# Reading a nanobody's interface with an alpha/beta hydrolase

The starting design is a 126-residue nanobody whose three binding loops, CDR1 to CDR3, gather around one strand of its target, an alpha/beta hydrolase fold-3 domain-containing protein from Paracoccaceae. Structures and outcomes here are computed rather than measured, with each change judged by how a prediction model scores the interface.

Target sequence: MRPSQGRRTKLHQFLGHDPVAQAIVGPKLLAGDSAGANLAASVSATRDDIIGQMLIYGSFGRDHTLPSYARHAFAPMLTLADMEFYGAMRFDGGMPARDVTAVPLDAEAFGDLPPTVLFSAEADPLASDSVEYAARLAEAGVPVELTEEPGMVHGYLRARHMSKGARASFARMIKALEGLAAQDGDQ

Starting nanobody: EVQLQASGGGLVQAGGSLRLSCAASGRTNGIISTAWFRQAPGKEREFVTAIGRFTQSTSYTDSVKGRFTISRDNAKNTVYLEMNSLKPEDTAVYYCATNSNPGNRLVPDEDKYDYWGQGTQVTVSS

Modelled complex:
Amino acid sequence: MRPSQGRRTKLHQFLGHDPVAQAIVGPKLLAGDSAGANLAASVSATRDDIIGQMLIYGSFGRDHTLPSYARHAFAPMLTLADMEFYGAMRFDGGMPARDVTAVPLDAEAFGDLPPTVLFSAEADPLASDSVEYAARLAEAGVPVELTEEPGMVHGYLRARHMSKGARASFARMIKALEGLAAQDGDQ
Amino acid sequence: EVQLQASGGGLVQAGGSLRLSCAASGRTNGIISTAWFRQAPGKEREFVTAIGRFTQSTSYTDSVKGRFTISRDNAKNTVYLEMNSLKPEDTAVYYCATNSNPGNRLVPDEDKYDYWGQGTQVTVSS
Repeated sequence: MRPSQGRRTKLHQFLGHDPVAQAIVGPKLLAGDSAGANLAASVSATRDDIIGQMLIYGSFGRDHTLPSYARHAFAPMLTLADMEFYGAMRFDGGMPARDVTAVPLDAEAFGDLPPTVLFSAEADPLASDSVEYAARLAEAGVPVELTEEPGMVHGYLRARHMSKGARASFARMIKALEGLAAQDGDQ
Repeated sequence: EVQLQASGGGLVQAGGSLRLSCAASGRTNGIISTAWFRQAPGKEREFVTAIGRFTQSTSYTDSVKGRFTISRDNAKNTVYLEMNSLKPEDTAVYYCATNSNPGNRLVPDEDKYDYWGQGTQVTVSS
């Protein structure tokens, strides 16, 4: 992703797996999808130099009774059983009682989190996590824009070259990064 | 509190163009979307267009699609409405409004908009 001209904002992406961003000076944008969105939100909660985050069909909470988990328990690309399996593997020895570095919705306060853009997929057990995270940010006065993508499944970003809906969503994501980067003069 | 200043209205002949501005000041950090509404004489106020703050996604009522373009300058906290191929039916007072709700950012429902500017008059002569 290329930053807008005249800006020194750096984009760090966390895509469903691995690598750690290099040490970076100056204001930063974070973006991530799926598990990468969870990581981006966790990093945002622990740093004061993140000026924006874009979080795509991420997991943010521990409450699997939220509506989308039941409604889409057997969704095509990600099921509730998959989520429980990944949770068991990630939290060897069980889910920690409170840990904002693993479960962003465990935060006691949301007011210091950066402006946030969320994308959720309709046919995804995780969709309600994005709704809940957006609500908590909004209640705390943090600018948050949530886009609920109709007809999309978990992981749709990977299929963007083969779907008009996914391509349109990706175009909105590009614009969202530009919008988050451009807010530098507002504060 | 958010203050909205709408400007750029005027008198123009059919087929002409105008550009409206909606400048926001005050506590603008909560703004998620900005919309234009219009009210013609003797009619109810109606949705025209809206734009999302970060995604810059847009929505337009059918009667203005292809003729009107909404845009946003985040550095100036200003939203613009470029109106081309104007028709006498576009004559109205145009109002800008902002919405802070993440899930309702481009909705045509005026009840979802928290702050409103005073209107600017657009008059299109035949």

Numbering is sequential along each chain, with no antibody scheme. The target's strand runs from Val142 to Glu148. The nanobody's Ile32 (CDR1) lies along it, Phe54 (CDR2) sits between it and the helix carrying Leu180, and Thr55 hydrogen-bonds to the target's Glu145. From CDR3, Pro102 and Arg105 also meet the strand. All replacements are in the nanobody, and each round builds on, and is compared with, the best design so far.

## Round 1: p.Arg53Leu and p.Phe54Asp

In CDR2, Arg53 only grazes the target, while Phe54 rests against the target's Val117, Pro143, Glu145, Gly179, Leu180 and Gln183. What happens when they become leucine and aspartate?

The pair is computed to be strongly unfavorable, and no reliable pose emerges. A carboxylate probably suits this largely nonpolar patch poorly, especially beside Glu145, though Leu53 may share the blame.

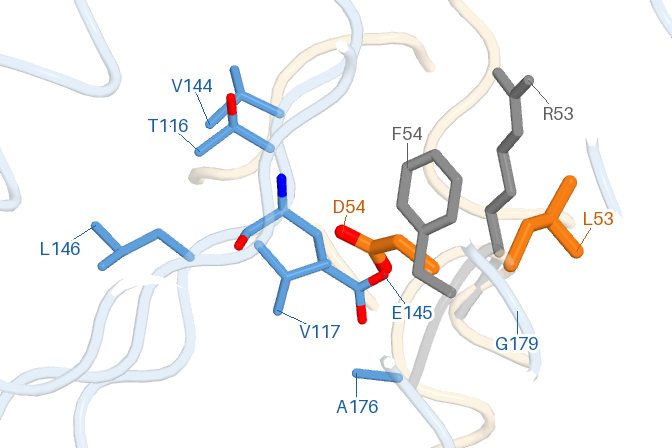
p.Phe54Asp and p.Arg53Leu are laid onto the earlier pose near the target's Val117 and Glu145, with old side chains gray, new ones orange and target residues blue. Each close-up shows one of several predicted models, with close polar atoms joined by dashes; the description keeps to bonds found in a majority of the models.

## Round 2: p.Asn29His, p.Pro102Lys and p.Arg105Ile

Asn29 in CDR1 brushes the target. Pro102 lies against the target's Ala134, Ala138 and Val144, and Arg105 forms a salt bridge with Glu145 and hydrogen bonds to Leu146 and Thr147. How do histidine, lysine and isoleucine compare?

The score is essentially unchanged, and the starting design stays. His29 and Lys102 make only glancing contact, while Ile105 leans on Glu145. Arg53 gains a backbone hydrogen bond to Glu145, which may offset the losses, or the original CDR3 contacts may contribute little here.

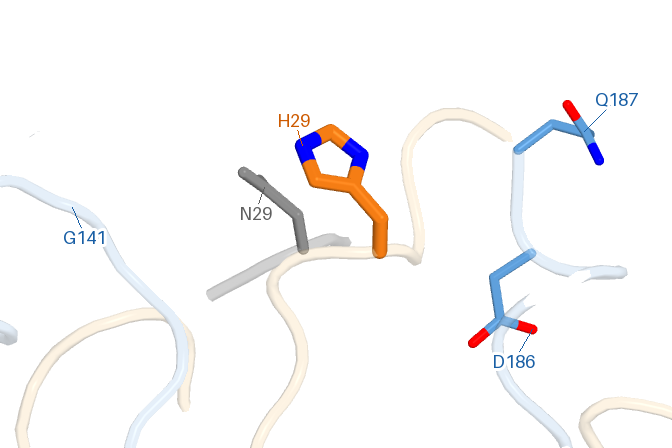
p.Asn29His is shown with the target's Gly141, Asp186 and Gln187.

## Round 3: p.Asn29Arg, p.Ile32Val and p.Gly103Ser

Asn29 skims the target's Gly141 and Pro143, Ile32 covers Pro143 through Glu145, and Gly103 in CDR3 has no lasting contact. What do arginine, valine and serine bring?

Together they are predicted to improve binding greatly, and all three are carried forward. Arg29 hydrogen-bonds to the Gly141 backbone and lies against Val142 and Pro143. Val32 keeps isoleucine's contacts, and Ser103 just reaches the strand. Elsewhere, the nanobody's Phe54 adds contact with Pro115, Thr55 meets Val117, and Gln56 bonds to the Lys175 backbone. Arginine's reach is a plausible contributor, but this round cannot divide the credit.

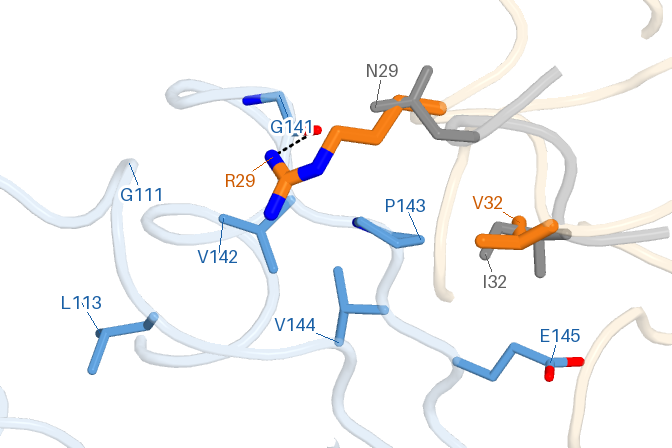
p.Asn29Arg and p.Ile32Val appear beside target residues Gly141 through Glu145.

## Round 4: p.Val32Tyr, p.Phe54Tyr and p.Thr55Asn

Val32 and Phe54 both touch the target's Pro143, and Thr55 holds Glu145 through two hydrogen bonds. How does the interface respond to two tyrosines and an asparagine?

This variant is far inferior by the score and has no dependable pose. Crowding at position 32 or disturbed bonding at 55 could be responsible, but three simultaneous changes leave the cause open.

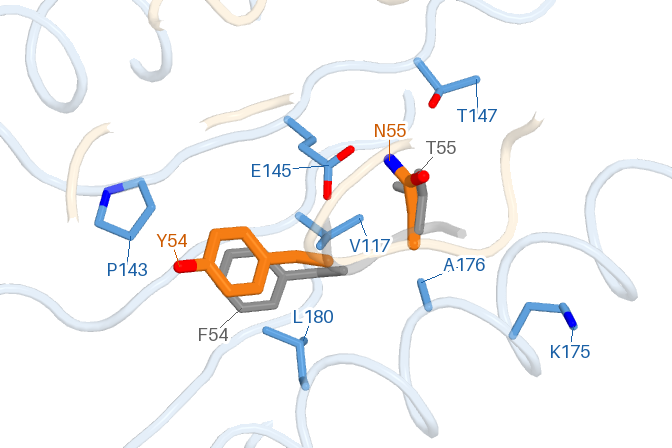
p.Phe54Tyr and p.Thr55Asn are overlaid on the earlier pose near the target's Val117, Glu145 and Leu180.

## Round 5: p.Phe54Tyr

Phe54 fills the space lined by the target's Pro115, Val117, Pro143 and Leu180. What does one added hydroxyl do by itself?

It is predicted to impair binding. Tyr54 keeps most contacts but loses Gln183, and the nanobody's Thr55 and Gln56 lose their Val117 contact and Lys175 bond, respectively. The hydroxyl may nudge the loop out of place. The loss is smaller than in round 4, suggesting that the other replacements there added harm.

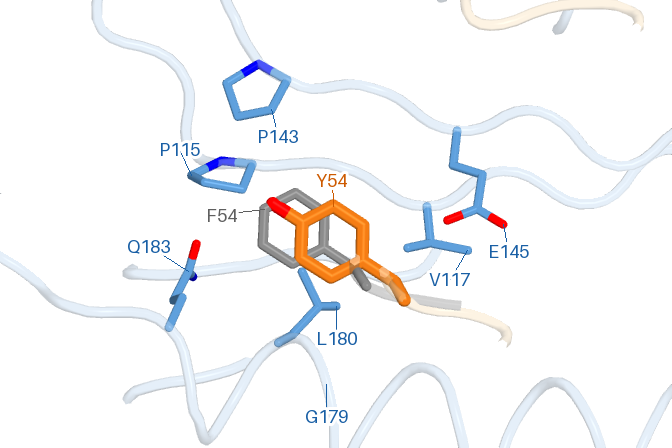
p.Phe54Tyr is drawn among the target's Pro115, Val117, Pro143 and Leu180.

## Round 6: p.Arg29Tyr, p.Gln56Ile and p.Arg105Ala

Arg29 and Gln56 bond to the target's backbone at Gly141 and Lys175, and Arg105 pairs with Glu145. What follows from tyrosine, isoleucine and alanine in their places?

The combination is computed to be highly unfavorable, and the pose shifts. Tyr29 lies against Gly141 through Pro143, Ile56 settles against Val117, Phe119 and Ala176, among others, and Ala105 loses steady contact. Val32 slips off Val144 and Glu145. The new packing apparently cannot make up for the lost polar anchors.

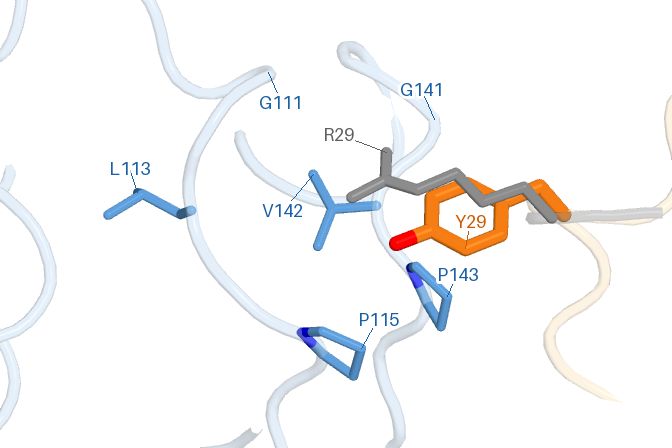
p.Arg29Tyr is shown with the target's Pro115, Gly141, Val142 and Pro143.

## Round 7: p.Val32Lys

Val32 sits against the target's Pro143, Val144 and Glu145. How does lysine fare there, with a glutamate nearby?

Lysine is predicted to impair binding severely, leaving no trustworthy pose. Valine and isoleucine both fit, so this spot probably calls for a compact nonpolar group, and burying a charge may cost more than Glu145 could repay.

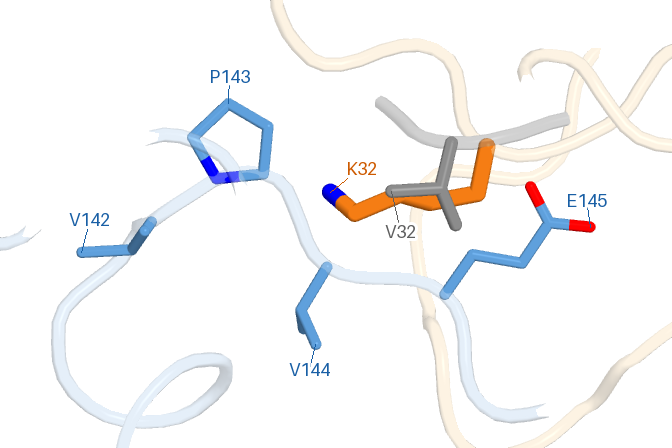
p.Val32Lys appears next to target residues Val142 through Glu145.

## Round 8: p.Thr28Tyr, p.Arg29Ser and p.Gly30Tyr

In CDR1, Thr28 hydrogen-bonds to the target's Asp186, Arg29 bonds to Gly141, and Gly30 makes only faint contact. What comes of a serine flanked by tyrosines?

By the score, the result is inferior. Tyr28 rests on Asp186 and bonds to its backbone, but Ser29 and Tyr30 hardly reach the target. Losing arginine's bond and packing is a likely cause, though it is not isolated here.

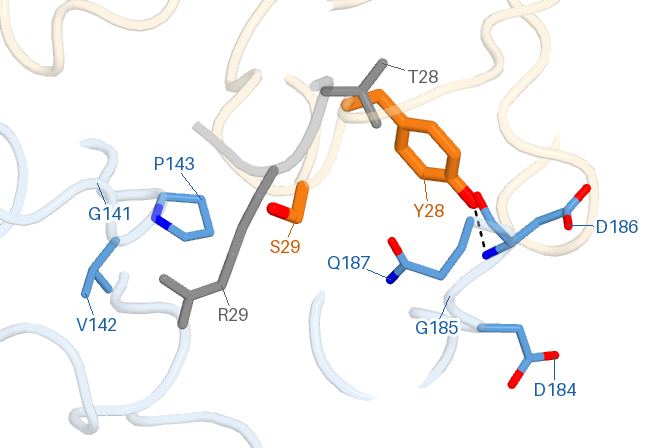
p.Arg29Ser and p.Thr28Tyr are drawn with the target's Gly141, Pro143 and Asp186.

## Round 9: p.Arg29Phe

Arg29 lies along the target's Val142 and Pro143 while bonding to Gly141. How does phenylalanine alone compare?

The replacement is computed to be very unfavorable. Phe29 contacts Pro115, Pro143 and Gln187, but its ring cannot donate a hydrogen bond to Gly141, and the nanobody's Gln56 lets go of Lys175. This suggests that arginine supplies more than bulk.

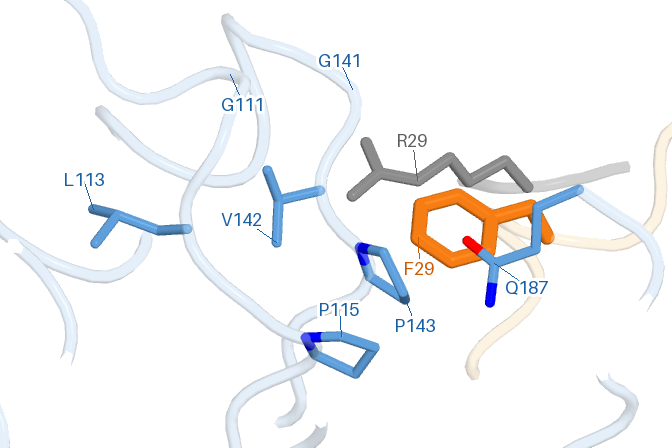
p.Arg29Phe is shown near the target's Pro115, Gly141, Pro143 and Gln187.

## Round 10: p.Phe54Lys

Phe54 touches the target's Glu145 as well as Pro115, Val117, Pro143 and Leu180. What does a positive charge do here?

Predicted binding is badly impaired, and no convincing pose remains. With aspartate also faring poorly in round 1, the likely lesson is that this patch favors a nonpolar ring over either charge.

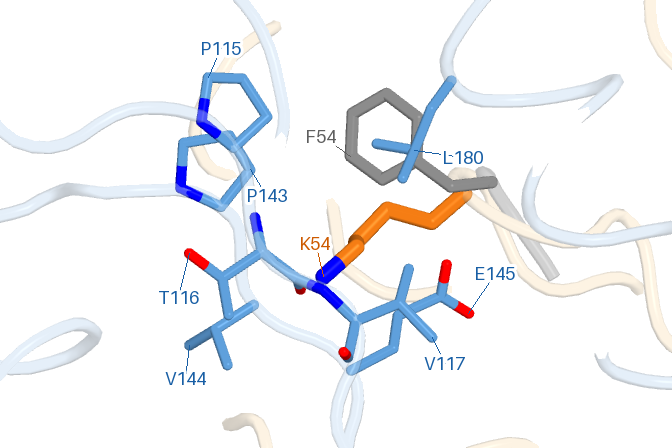
p.Phe54Lys is superimposed on the earlier pose beside the target's Val117, Pro143, Glu145 and Leu180.

## Round 11: p.Gly52Asp, p.Ser57Thr and p.Arg105Lys

In CDR2, Gly52 grazes the target's Glu145 and Ser57 grazes Arg172, while Arg105 in CDR3 bonds to Glu145, Leu146 and Thr147. What is the effect of aspartate, threonine and lysine?

The trio proves far inferior by the score, with no pose the prediction can settle on. Repulsion between Asp52 and Glu145 is a reasonable suspect, although the other two replacements cannot be cleared.

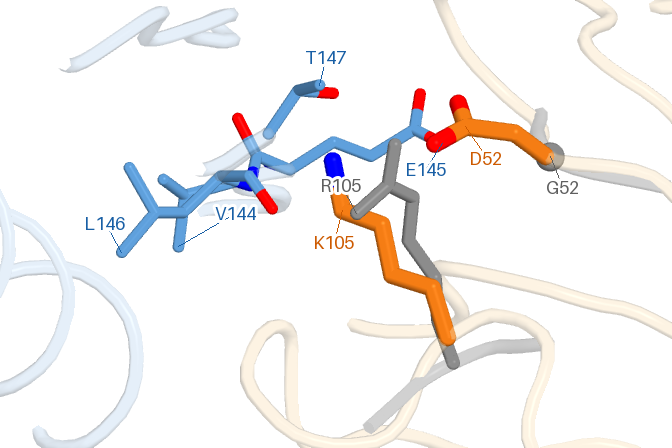
p.Arg105Lys and p.Gly52Asp are placed on the earlier pose by target residues Val144 through Thr147.

## Round 12: p.Phe54Trp

Phe54 spans the gap from the target's Pro143 to Gly179 and Leu180. What happens with a larger ring system?

Tryptophan is computed to be unfavorable. It keeps most of the packing and adds a backbone hydrogen bond with Ala176, yet the nanobody's Val32 loses Glu145, Thr55 trades Val117 for Arg172, and Gln56 loses its Lys175 bond. Like tyrosine, it seems to fit at its neighbors' expense.

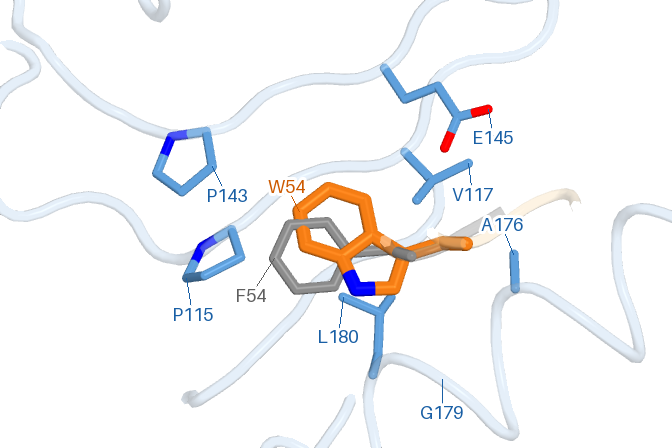
p.Phe54Trp is drawn with the target's Val117, Pro143, Ala176 and Leu180.

## Round 13: p.Gly52Arg

Gly52 has no side chain and scarcely touches the target's Glu145. What does arginine do in its place?

It is predicted to improve binding and joins the best design so far. Arg52 lies against Glu145 and hydrogen-bonds to the Leu146 backbone. In CDR3, Ser103 gains a bond to Glu148 and Asn104 pairs backbone to backbone with Leu146. A long, positive side chain plausibly suits this acidic strand, outweighing some contacts lost by Thr55 and Gln56.

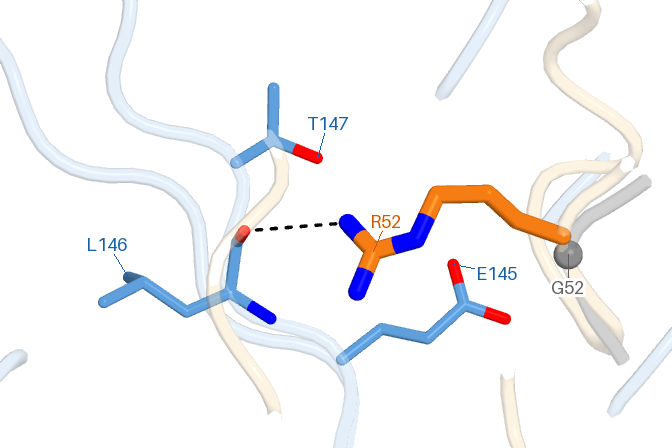
p.Gly52Arg appears with the target's Glu145, Leu146 and Thr147.

## Round 14: p.Ser57Asp

Ser57 lies at the edge of contact with the target's Arg172. How does an aspartate fare opposite that charge?

The variant is markedly inferior by the score. Asp57 touches Arg172 without forming a salt bridge. The nanobody's Arg52 gains bonds to Glu145 and Thr147, but Ser103 and Asn104 lose theirs to Glu148 and Leu146. The loosening of CDR3 may explain the loss.

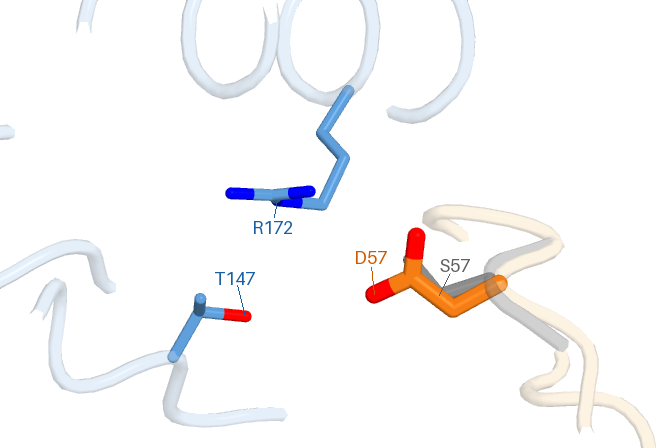
p.Ser57Asp is shown with the target's Thr147 and Arg172.

## Round 15: p.Arg29Ser, p.Gly30Asn and p.Asn104Lys

Arg29 bonds to the target's Gly141, Gly30 brushes it, and Asn104 bonds to the backbone at Leu146 and Glu148. What results from serine, asparagine and lysine?

These are predicted to impair binding sharply. All three new residues make only marginal contact, and Lys104 forms no salt bridge with Glu148. The nanobody loses anchors at both ends of the strand, which probably accounts for the drop.

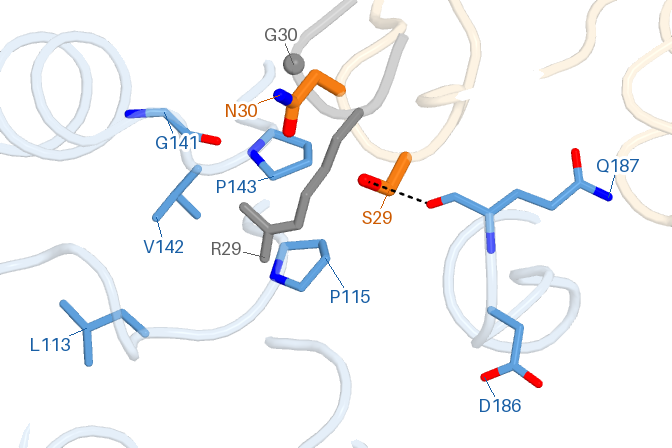
p.Arg29Ser and p.Gly30Asn are drawn near the target's Gly141, Pro143 and Asp186.

## Round 16: p.Asn99Ser and p.Asn104Asp

In CDR3, Asn99 has no stable target contact, while Asn104 rests on the target's Thr147 and bonds to Leu146 and Glu148. How do serine and aspartate compare?

The pair is superior by the score, and both are kept. Ser99 remains out of contact. Asp104 preserves the backbone bonds and adds packing on Leu146, despite lying near the like-charged Glu148. Gln56 regains its Lys175 bond, while Ser103 loses its bond to Glu148. These contacts do not clearly explain the gain, and either replacement could be acting through loop shape.

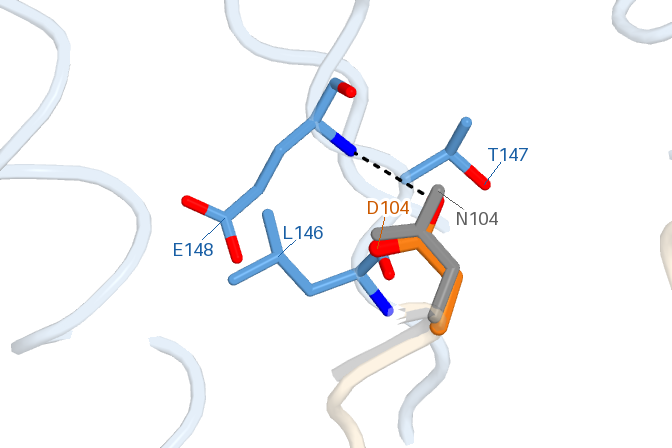
p.Asn104Asp appears beside the target's Leu146, Thr147 and Glu148.

## Round 17: p.Gly30Ser and p.Gln56Gly

Gly30 skims the target's Gly141 and Pro143, and Gln56 bonds to the Lys175 backbone. What changes with serine and glycine?

The pair is computed to be about neutral and is not adopted. Ser30 is as peripheral as glycine, and Gly56 loses steady contact, so the Lys175 bond appears dispensable.

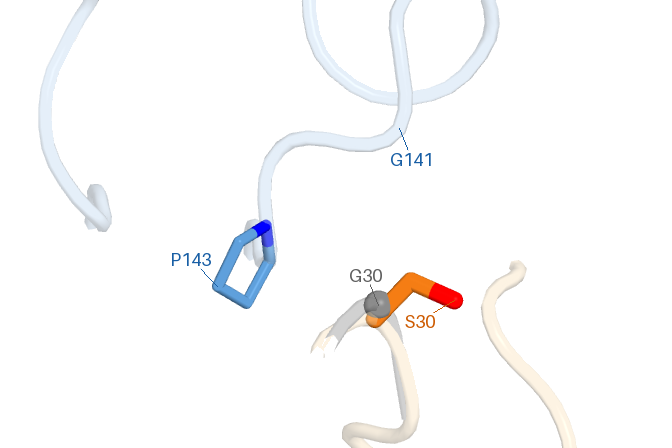
p.Gly30Ser is shown with the target's Gly141 and Pro143.

## The final design and what the target favors

The best design overall comes from round 16 and carries p.Asn29Arg, p.Ile32Val, p.Gly52Arg, p.Asn99Ser, p.Gly103Ser and p.Asn104Asp. It is far superior to the start by the score, and its interface is predicted with confidence.

Final nanobody: EVQLQASGGGLVQAGGSLRLSCAASGRTRGIVSTAWFRQAPGKEREFVTAIRRFTQSTSYTDSVKGRFTISRDNAKNTVYLEMNSLKPEDTAVYYCATSSNPSDRLVPDEDKYDYWGQGTQVTVSS

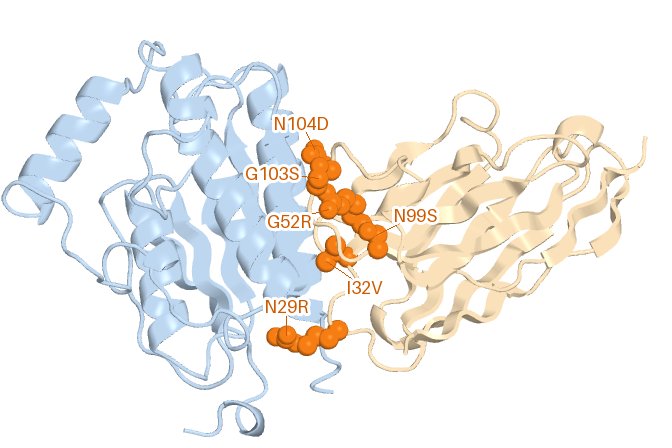
The whole final complex shows the target in pale blue, the nanobody in pale orange and side chains that differ from the start as orange spheres.

The predictions favor a binder that follows the target from Gly141 to Glu148 and hydrogen-bonds to its backbone. On the nanobody, they favor arginine at 29 to reach Gly141, a compact nonpolar residue at 32 against Pro143 and Val144, and arginine at 52 beside Glu145. Phenylalanine is preferred at 54, between the strand and the Leu180 helix, with Thr55 bonding to Glu145. Aspartate or asparagine at 104 maintains the pairing with Leu146. Pro102 and Arg105, the latter now salt-bridged to Glu148, complete the interface, though their side chains seemed replaceable early on. Positions 30 and 56 look more forgiving.

The predictions disfavor removing Arg29, placing lysine at 32, putting a charge or larger ring at 54, and adding aspartate at 57. An opposite charge nearby or an extra contact is a poor bargain if it loosens the modelled hold on the strand.